# A nanobody against a PhnB-like protein

A glutamate on a helix was the landmark of this site, with a second glutamate beside it and a stretch of loop carrying leucine, serine and proline nearby. The target was a PhnB-like domain-containing protein from Pseudomonadota, possibly one domain of it, and the binder was a nanobody of 116 residues. All structures and effects described here were model-based predictions, and none was tested experimentally.

Target sequence: MKLSFHVNFDGRCAEAFSFYEEKVGGIIGSLLAYKDSPLKGSVPIDWQGKIIHGVISIDNFELVGTDSVPEEYEQPKGFCLQLRLPSNEQVETLFDAFKEEGQVILPPQKTFWSPCYAIVNDRFGIPWKFNCVP

Starting nanobody: QVQLQESGGGLVQAGGSLRLSCVASGRISSYNRMVWFRQAPGKERKFVAAIFKTKTTYAESVKGRFTISRDNAKNTVHLQMNSLKPEDTAVYYCHSFNLDIMEAYWGKGTQVTVSS

Predicted starting complex, target first:
Amino acid sequence: MKLSFHVNFDGRCAEAFSFYEEKVGGIIGSLLAYKDSPLKGSVPIDWQGKIIHGVISIDNFELVGTDSVPEEYEQPKGFCLQLRLPSNEQVETLFDAFKEEGQVILPPQKTFWSPCYAIVNDRFGIPWKFNCVP
Amino acid sequence: QVQLQESGGGLVQAGGSLRLSCVASGRISSYNRMVWFRQAPGKERKFVAAIFKTKTTYAESVKGRFTISRDNAKNTVHLQMNSLKPEDTAVYYCHSFNLDIMEAYWGKGTQVTVSS
């Protein structure tokens, strides 16, 4: 039994997965476009290349992504993807990468439970927590 | 099986109005999207309007002139078409799909002809 997470994007799922592949060592398992699915006729031409079902693995955790069509998309909220990291440097490095075109919620700082902790909404609308647990 | 039946097409003069209806039979979930497409002779089928729950989207060519609405109690979707132009002449198709199970259904279409 494995737990996974399904997240909706606003047309940037493939770009997001490439970013996670580069920055956090994600391994893209699949990217299925609308044009290659049973729903190819259900979306406008400019949505044909968007991702109806994508899978990326980050440290044995499966993240499933879908580009919701515009009338269905809602920015994901009420959760965070959390990375537990062995050093302050790794928290700071990932925070610097993820803050680009994103929204800083909490810059890297010491807390009573962590020597370095940060919160950012990335440019794809996904909320992240970077937590140093040495 | 789900069946979609369009009605309300016909001949109208430019500047006129028509109201299309699409009645769904069978097991259409409230999570299904309801969409209108149209196809002019010799052209590709093109998106017109969509509704999911309360959210609507429109092709740029029909914004401000067409209104999509949905009556979940009657399992019906409507397309109110105002200020019709000859370029709106097409067969109009009702379409329904569900992203979660990747199922889609098409109606048979209804002809709309706008004379100049």
């Amino acid at each position: 039994m494995k737990l996974s997470f399904h997240v909706n994007f606003d047309g940037r799922c493939a770009e997001a997965f490439s970013f996670y592949e580069e920055k956090v060592g994600g391994i893209i398992g699949s990217l299925l476009a609308y044009k290659d699915s049973p729903l190819k006729g259900s979306v406008p031409i400019d949505w044909q290349g968007k991702i109806i079902h994508g899978v990326i693995s980050i440290d044995n955790f499966e993240l499933v992504g879908t580009d919701s069509v515009p009338e269905e998309y809602e920015q994901p909220k009420g959760f965070c993807l959390q990375l537990r990291l062995p050093s302050n440097e790794q928290v700071e490095t990932l925070f610097d990468a993820f803050k680009e075109e994103g929204q800083v919620i909490l810059p890297p700082q010491k807390t009573f439970w962590s020597p370095c902790y940060a919160i950012v909404n990335d440019r794809f609308g996904i909320p992240w927590k970077f937590n140093c647990v040495p | 099986q789900v069946q979609l039946q369009e009605s309300g097409g016909g001949l109208v003069q430019a500047g006129g109005s028509l109201r299309l209806s699409c009645v769904a039979s069978g097991r259409i979930s409230s999570y299904n999207r309801m969409v209108w497409f149209r196809q002019a002779p010799g052209k590709e089928r093109k998106f017109v309007a969509a509704i999911f729950k309360t959210k609507t989207t429109y092709a740029e060519s029909v914004k401000g002139r067409f209104t999509i609405s949905r009556d979940n109690a009657k399992n019906t979707v409507h397309l109110q078409m105002n200020s019709l132009k000859p370029e709106d002449t097409a067969v109009y198709y009702c379409h329904s799909f569900n992203l979660d199970i990747m199922e889609a259904y098409w109606g048979k279409g209804t002809q709309v002809t706008v004379s100049s």

Residues are numbered sequentially along each chain, without an antibody numbering scheme. The landmark was target E71. In the starting complex it formed a salt bridge with binder R33 of CDR1 and lay against A50, F52, K55 and T57 of CDR2, with T57 supplying a hydrogen bond. Binder framework residues F37 and F47 rested on target S42 and P44, while CDR3 reached target Y34, L39, S42 and I52.

Each candidate was made from the best design so far, the incumbent, and compared with it.

## The acidic helix and the loops around it

In silico, R33→A lowered affinity for the target. The binder's arginine had lain against target V69 and E71 and paired with the charge of E71. Alanine has neither the reach nor the charge for that, which probably explained the loss, although the variant had no reliable pose to inspect. The starting design remained the incumbent.

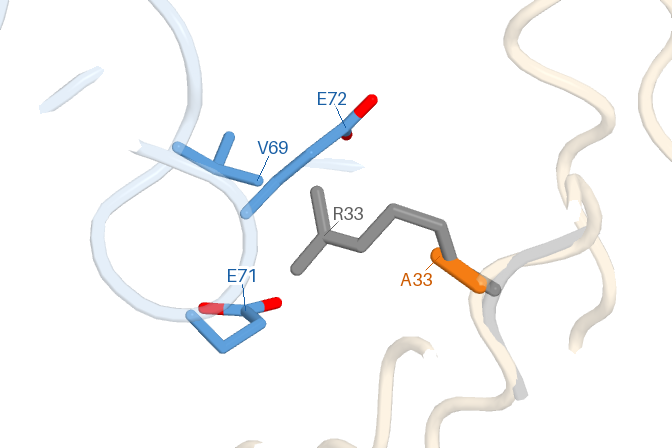
R33→A laid onto the earlier pose near target V69, E71 and E72, with the old side chain gray, the new one orange and target residues blue. Throughout, dashed lines are the polar contacts of just the one model drawn; the description keeps to bonds found in a majority of the models.

The variant with F52→Y in CDR2 and M102→L in CDR3 was predicted to bind worse. Binder F52 had covered target E71 and E72, and M102 had touched target I52. Tyrosine added a hydroxyl to the ring, and leucine replaced a flexible chain with a branched one. The complex could not be modelled with confidence, and this candidate alone could not apportion the blame. Neither substitution was kept.

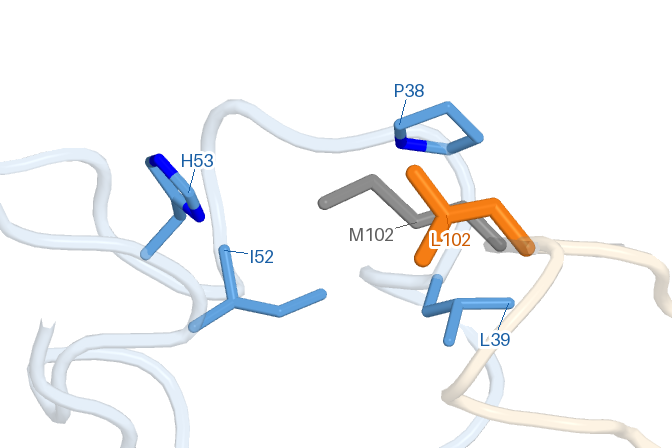
M102→L beside target P38, L39, I52 and H53.

Bearing R33→S and the CDR3 substitution N98→Q, the binder was expected to hold the target less strongly. Serine, like alanine, could not replace the salt bridge to target E71, whereas binder N98 had only grazed target L39. The missing arginine was thus the likelier cause, but the two changes were not separated and no dependable pose emerged. The incumbent stood.

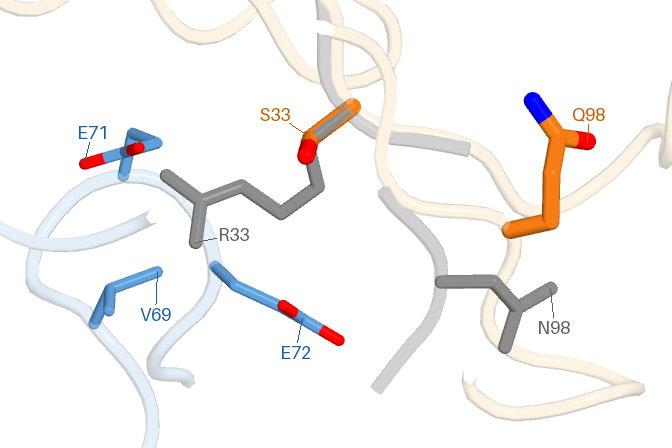
R33→S and N98→Q laid onto the earlier pose, with target V69, E71 and E72.

## CDR3 and its neighbours at the target loop

The complex with the N98→L variant was predicted to be tighter than the incumbent's. The new leucine made no persistent contact with the target, so direct packing did not explain the gain. Its neighbours did change: binder R33 reached target E72, binder F97 traded target S42 for P38, and binder L99 left target Y34 and I52. The substitution may have acted through the conformation of CDR3. This candidate became the incumbent.

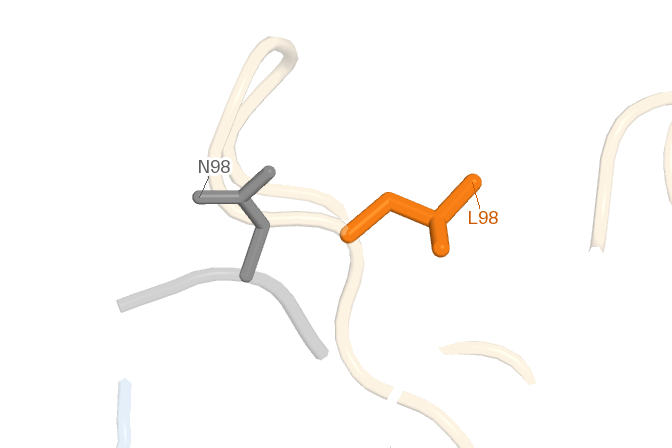
N98→L, with no target residue close enough to be drawn.

Here F52→N together with L99→W lowered predicted binding sharply. Binder F52 had spread its ring across target E71 and E72, and binder L99 now lay against target L39. Asparagine offered less surface at one position and tryptophan demanded more room at the other. Either could have been costly, and with no trustworthy pose the cause stayed open. Both were discarded.

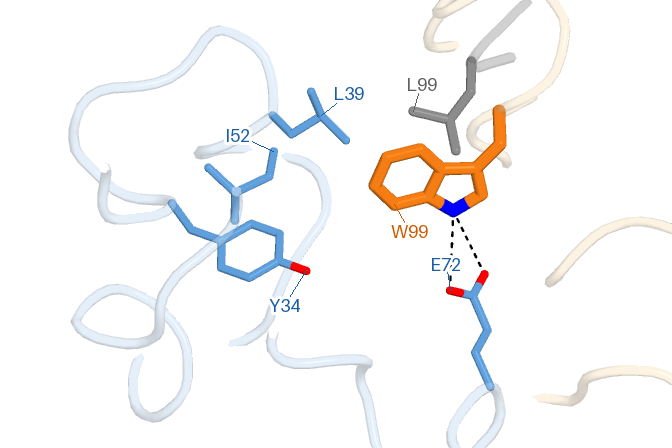
L99→W among target Y34, L39, I52 and E72.

When introduced into this binder, K55→N and F97→V improved modelled binding. In CDR2, K55 had hydrogen bonded to the backbone of target Y73; the shorter asparagine bonded to the backbone of E71 instead and still lay against that residue. In CDR3, F97 had touched target P38 and L39, whereas valine settled on L39 and S42. Binder L99 moved from L39 back to target Y34 and I52, and binder M102 gained L39.

A smaller side chain at 97 may have let CDR3 fit the loop better, but neither substitution was tried alone. Both joined L98 in the new incumbent.

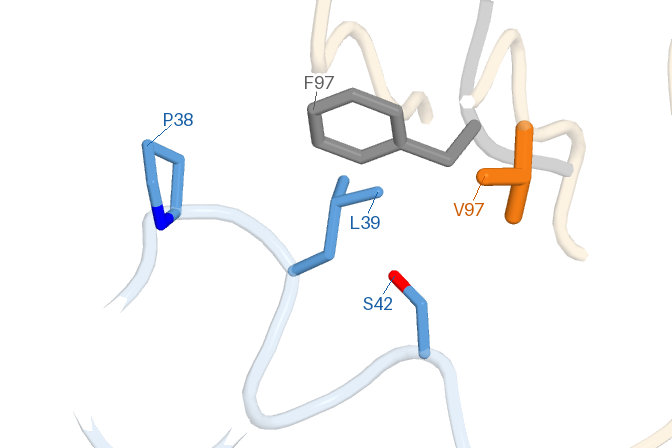
F97→V next to target P38, L39 and S42.

In silico, H95→T with M102→F greatly reduced affinity. Binder H95, in CDR3, had pressed against target S42 and hydrogen bonded to it, while the shorter threonine held no lasting contact. Binder M102 had spanned target P38, L39 and I52, but phenylalanine kept only I52. Both positions lost their hold on the loop, so either or both could have contributed. The incumbent was retained.

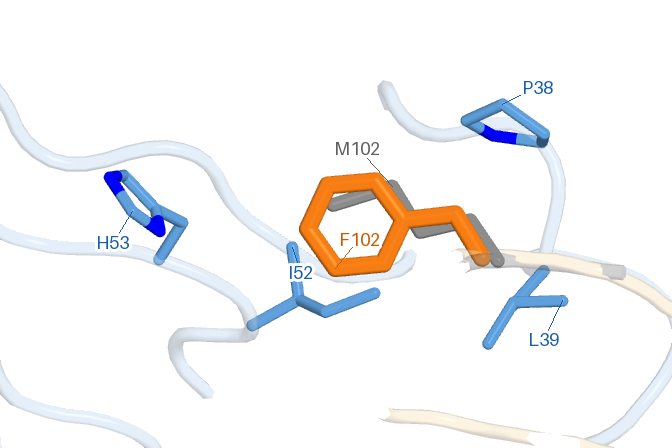
M102→F near target P38, L39, I52 and H53.

## Between the helix and the loop

The variant carrying R33→F and L99→V was predicted to bind far worse. In the incumbent, binder R33 linked both parts of the site: it hydrogen bonded to the backbone of target S42, lay along V69, E71 and E72, and formed its salt bridge with E71. Phenylalanine could offer bulk but none of that polar chemistry. Valine also shortened the binder side chain that had reached target Y34 and I52. The pose was too uncertain to test these explanations, and the pair was dropped.

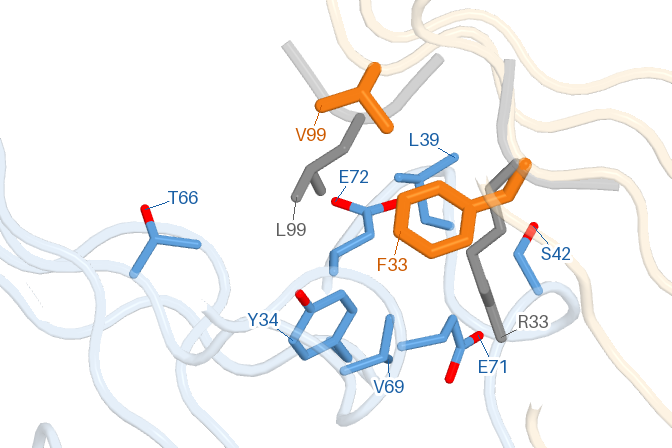
R33→F and L99→V laid onto the earlier pose, with target residues including Y34, S42, E71 and E72.

Bearing R33→K and L99→F, the binder was expected to bind much less strongly. Lysine preserved the salt bridge and the packing on target V69, E71 and E72, but lost the hydrogen bond to the S42 backbone. Phenylalanine kept target Y34 and exchanged I52 for L39, S42 and V43, while binder M102 also lost I52.

Keeping the positive charge was therefore not enough in this combination. Arginine's broader hydrogen-bonding group may have mattered, or the ring at 99 may have disturbed CDR3. The incumbent stayed.

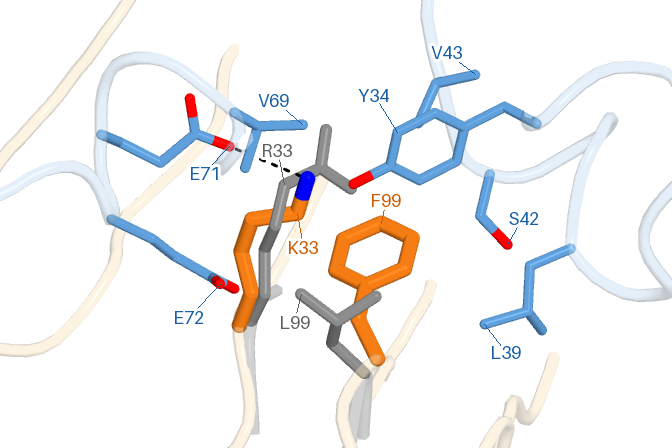
R33→K and L99→F among target Y34, L39, S42, V43, V69, E71 and E72.

The complex with the F52→Y variant was computed to be about as tight as the incumbent's. Tyrosine covered target E71 and E72 just as phenylalanine had, and its hydroxyl added no bond. This cast suspicion on M102→L in the earlier pairing, although the background had since changed. Binder F52 was retained.

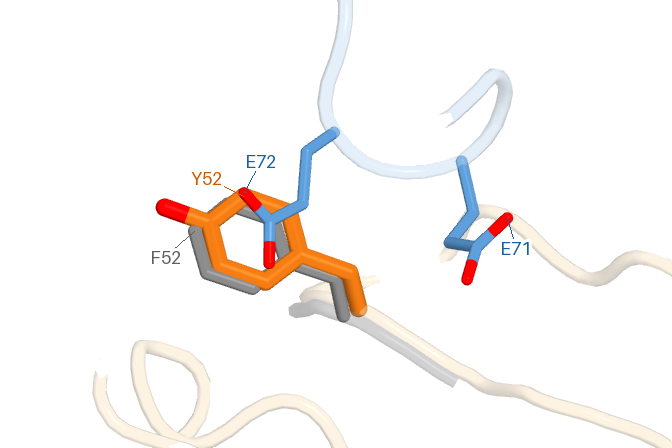
F52→Y against target E71 and E72.

Here R33→N lowered predicted binding by a large margin. Asparagine can donate hydrogen bonds, but it is short and neutral, and was unlikely to span the target's S42 backbone and E71 as arginine had. No convincing pose was found. As a lone substitution, it strengthened the inference that binder position 33 needed length and positive charge, and R33 stayed.

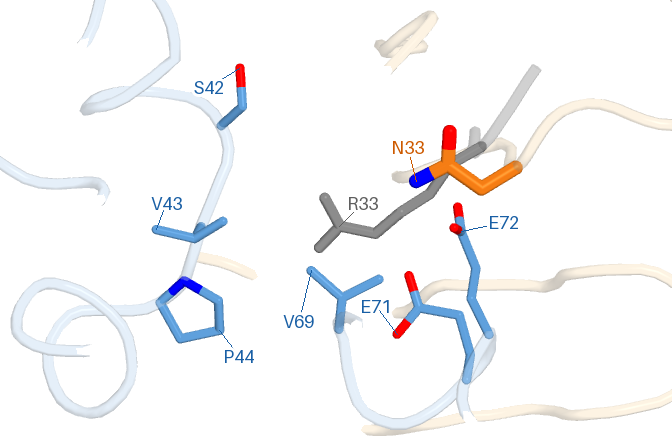
R33→N with target S42, V43, P44, V69, E71 and E72.

## CDR2, CDR3 and the edges of the site

When introduced into this binder, N55→K and M102→L impaired modelled binding. The restored lysine gave up the hydrogen bond to the backbone of target E71 and returned to that of Y73. Leucine kept target L39 but lost P38 and I52, and binder L99 slipped off target Y34. Methionine's flexible chain seemed better able to cover this nonpolar patch, though the simultaneous reversal at 55 prevented a firm assignment. Neither was carried forward.

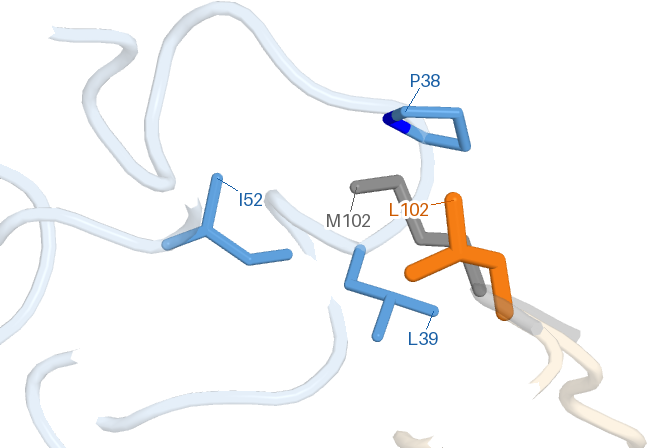
M102→L facing target P38, L39 and I52.

In silico, A104→S left affinity essentially unchanged. Both alanine and serine at this CDR3 position only brushed target L39 and S42, so the added hydroxyl apparently had little to engage. The incumbent kept its alanine.

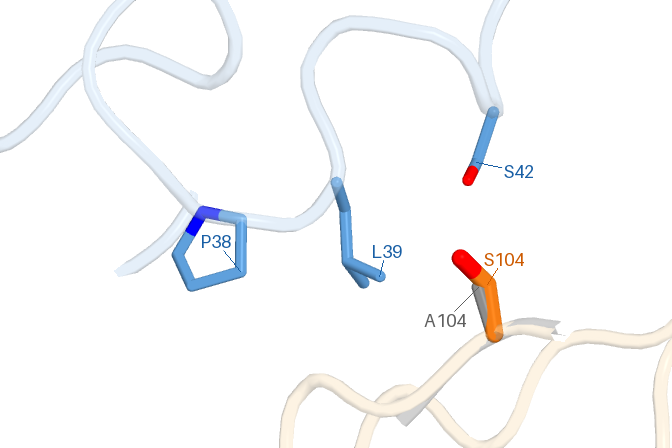
A104→S near target P38, L39 and S42.

The L99→E variant was predicted to bind better. Binder L99 had packed against target Y34 and I52. Glutamate gave up I52 but stayed on Y34 and added a hydrogen bond to it. It also sat close to target E72, a pairing of like charges that would ordinarily be unfavorable. However, binder R33 gained a salt bridge with E72, and the new polar interactions plausibly outweighed the repulsion. This candidate became the incumbent.

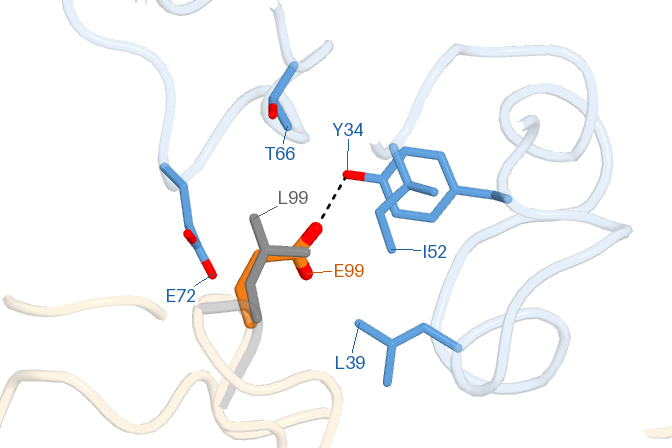
L99→E among target Y34, L39, I52, T66 and E72.

Bearing the CDR3 substitutions H95→L and E103→Y, the binder was expected to bind far less strongly. Leucine could not replace histidine's hydrogen bond and scarcely reached target S42. Binder position 103 remained peripheral, skimming target P38 instead of L39. The whole pose shifted: binder F47 gained target S42 and V43, while binder F37, A50 and T57 lost their packing on target S42, E71 and P70, respectively. The loss of H95 was the likelier cause, though it was not isolated. The incumbent held.

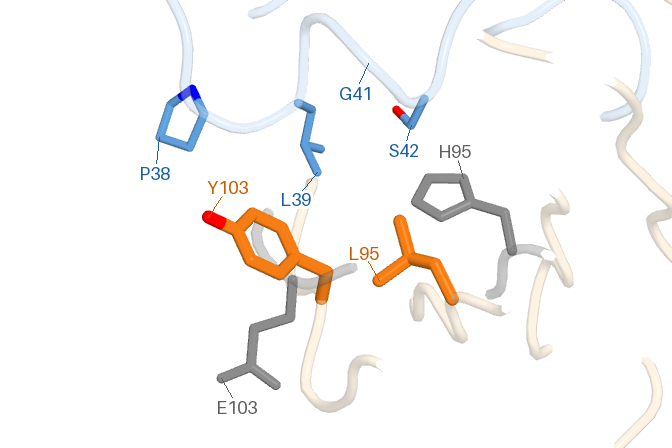
H95→L and E103→Y beside target P38, L39, G41 and S42.

## The interface as a whole

The best design carried K55→N, F97→V, N98→L and L99→E. It was predicted to bind far better than the starting nanobody, with moderate confidence in its modelled interface.

Final nanobody: QVQLQESGGGLVQAGGSLRLSCVASGRISSYNRMVWFRQAPGKERKFVAAIFKTNTTYAESVKGRFTISRDNAKNTVHLQMNSLKPEDTAVYYCHSVLEDIMEAYWGKGTQVTVSS

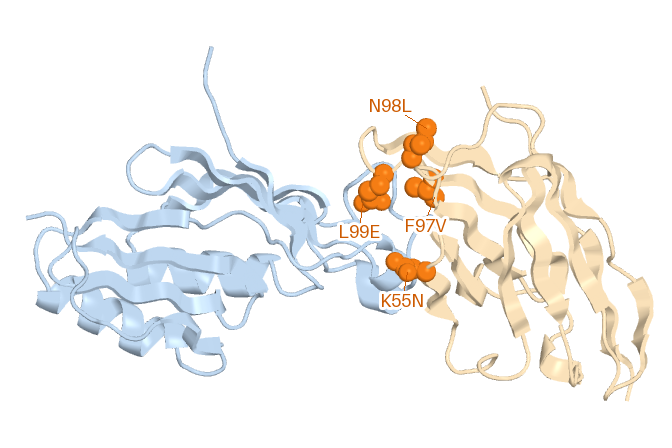
The final complex, with the target pale blue, the binder pale orange and the side chains that differ from the start as orange spheres.

At the target's acidic helix, the predictions favored arginine at binder position 33, pairing with E71 and E72 while reaching the S42 backbone. Every candidate that replaced it fared worse. Around target E71 they favored an aromatic ring at binder 52, either phenylalanine or tyrosine, and hydrogen bonds from N55 and T57, although N55 was supported only in combination and T57 was never varied.

Along the target loop, the favored binder had H95 bonded to S42, a compact V97 on L39 and S42, and a flexible M102 across P38, L39 and I52; the evidence for each came from paired substitutions. Single substitutions supported glutamate at binder 99, bonded to target Y34, and leucine at 98, whose benefit appeared indirect. Serine at 104 offered nothing over alanine.

The predictions argued most clearly against short, neutral residues at binder position 33. With less certainty, they also disfavored removing the histidine at 95, placing bulky rings at 99, and exchanging the methionine at 102 for a branched or aromatic side chain.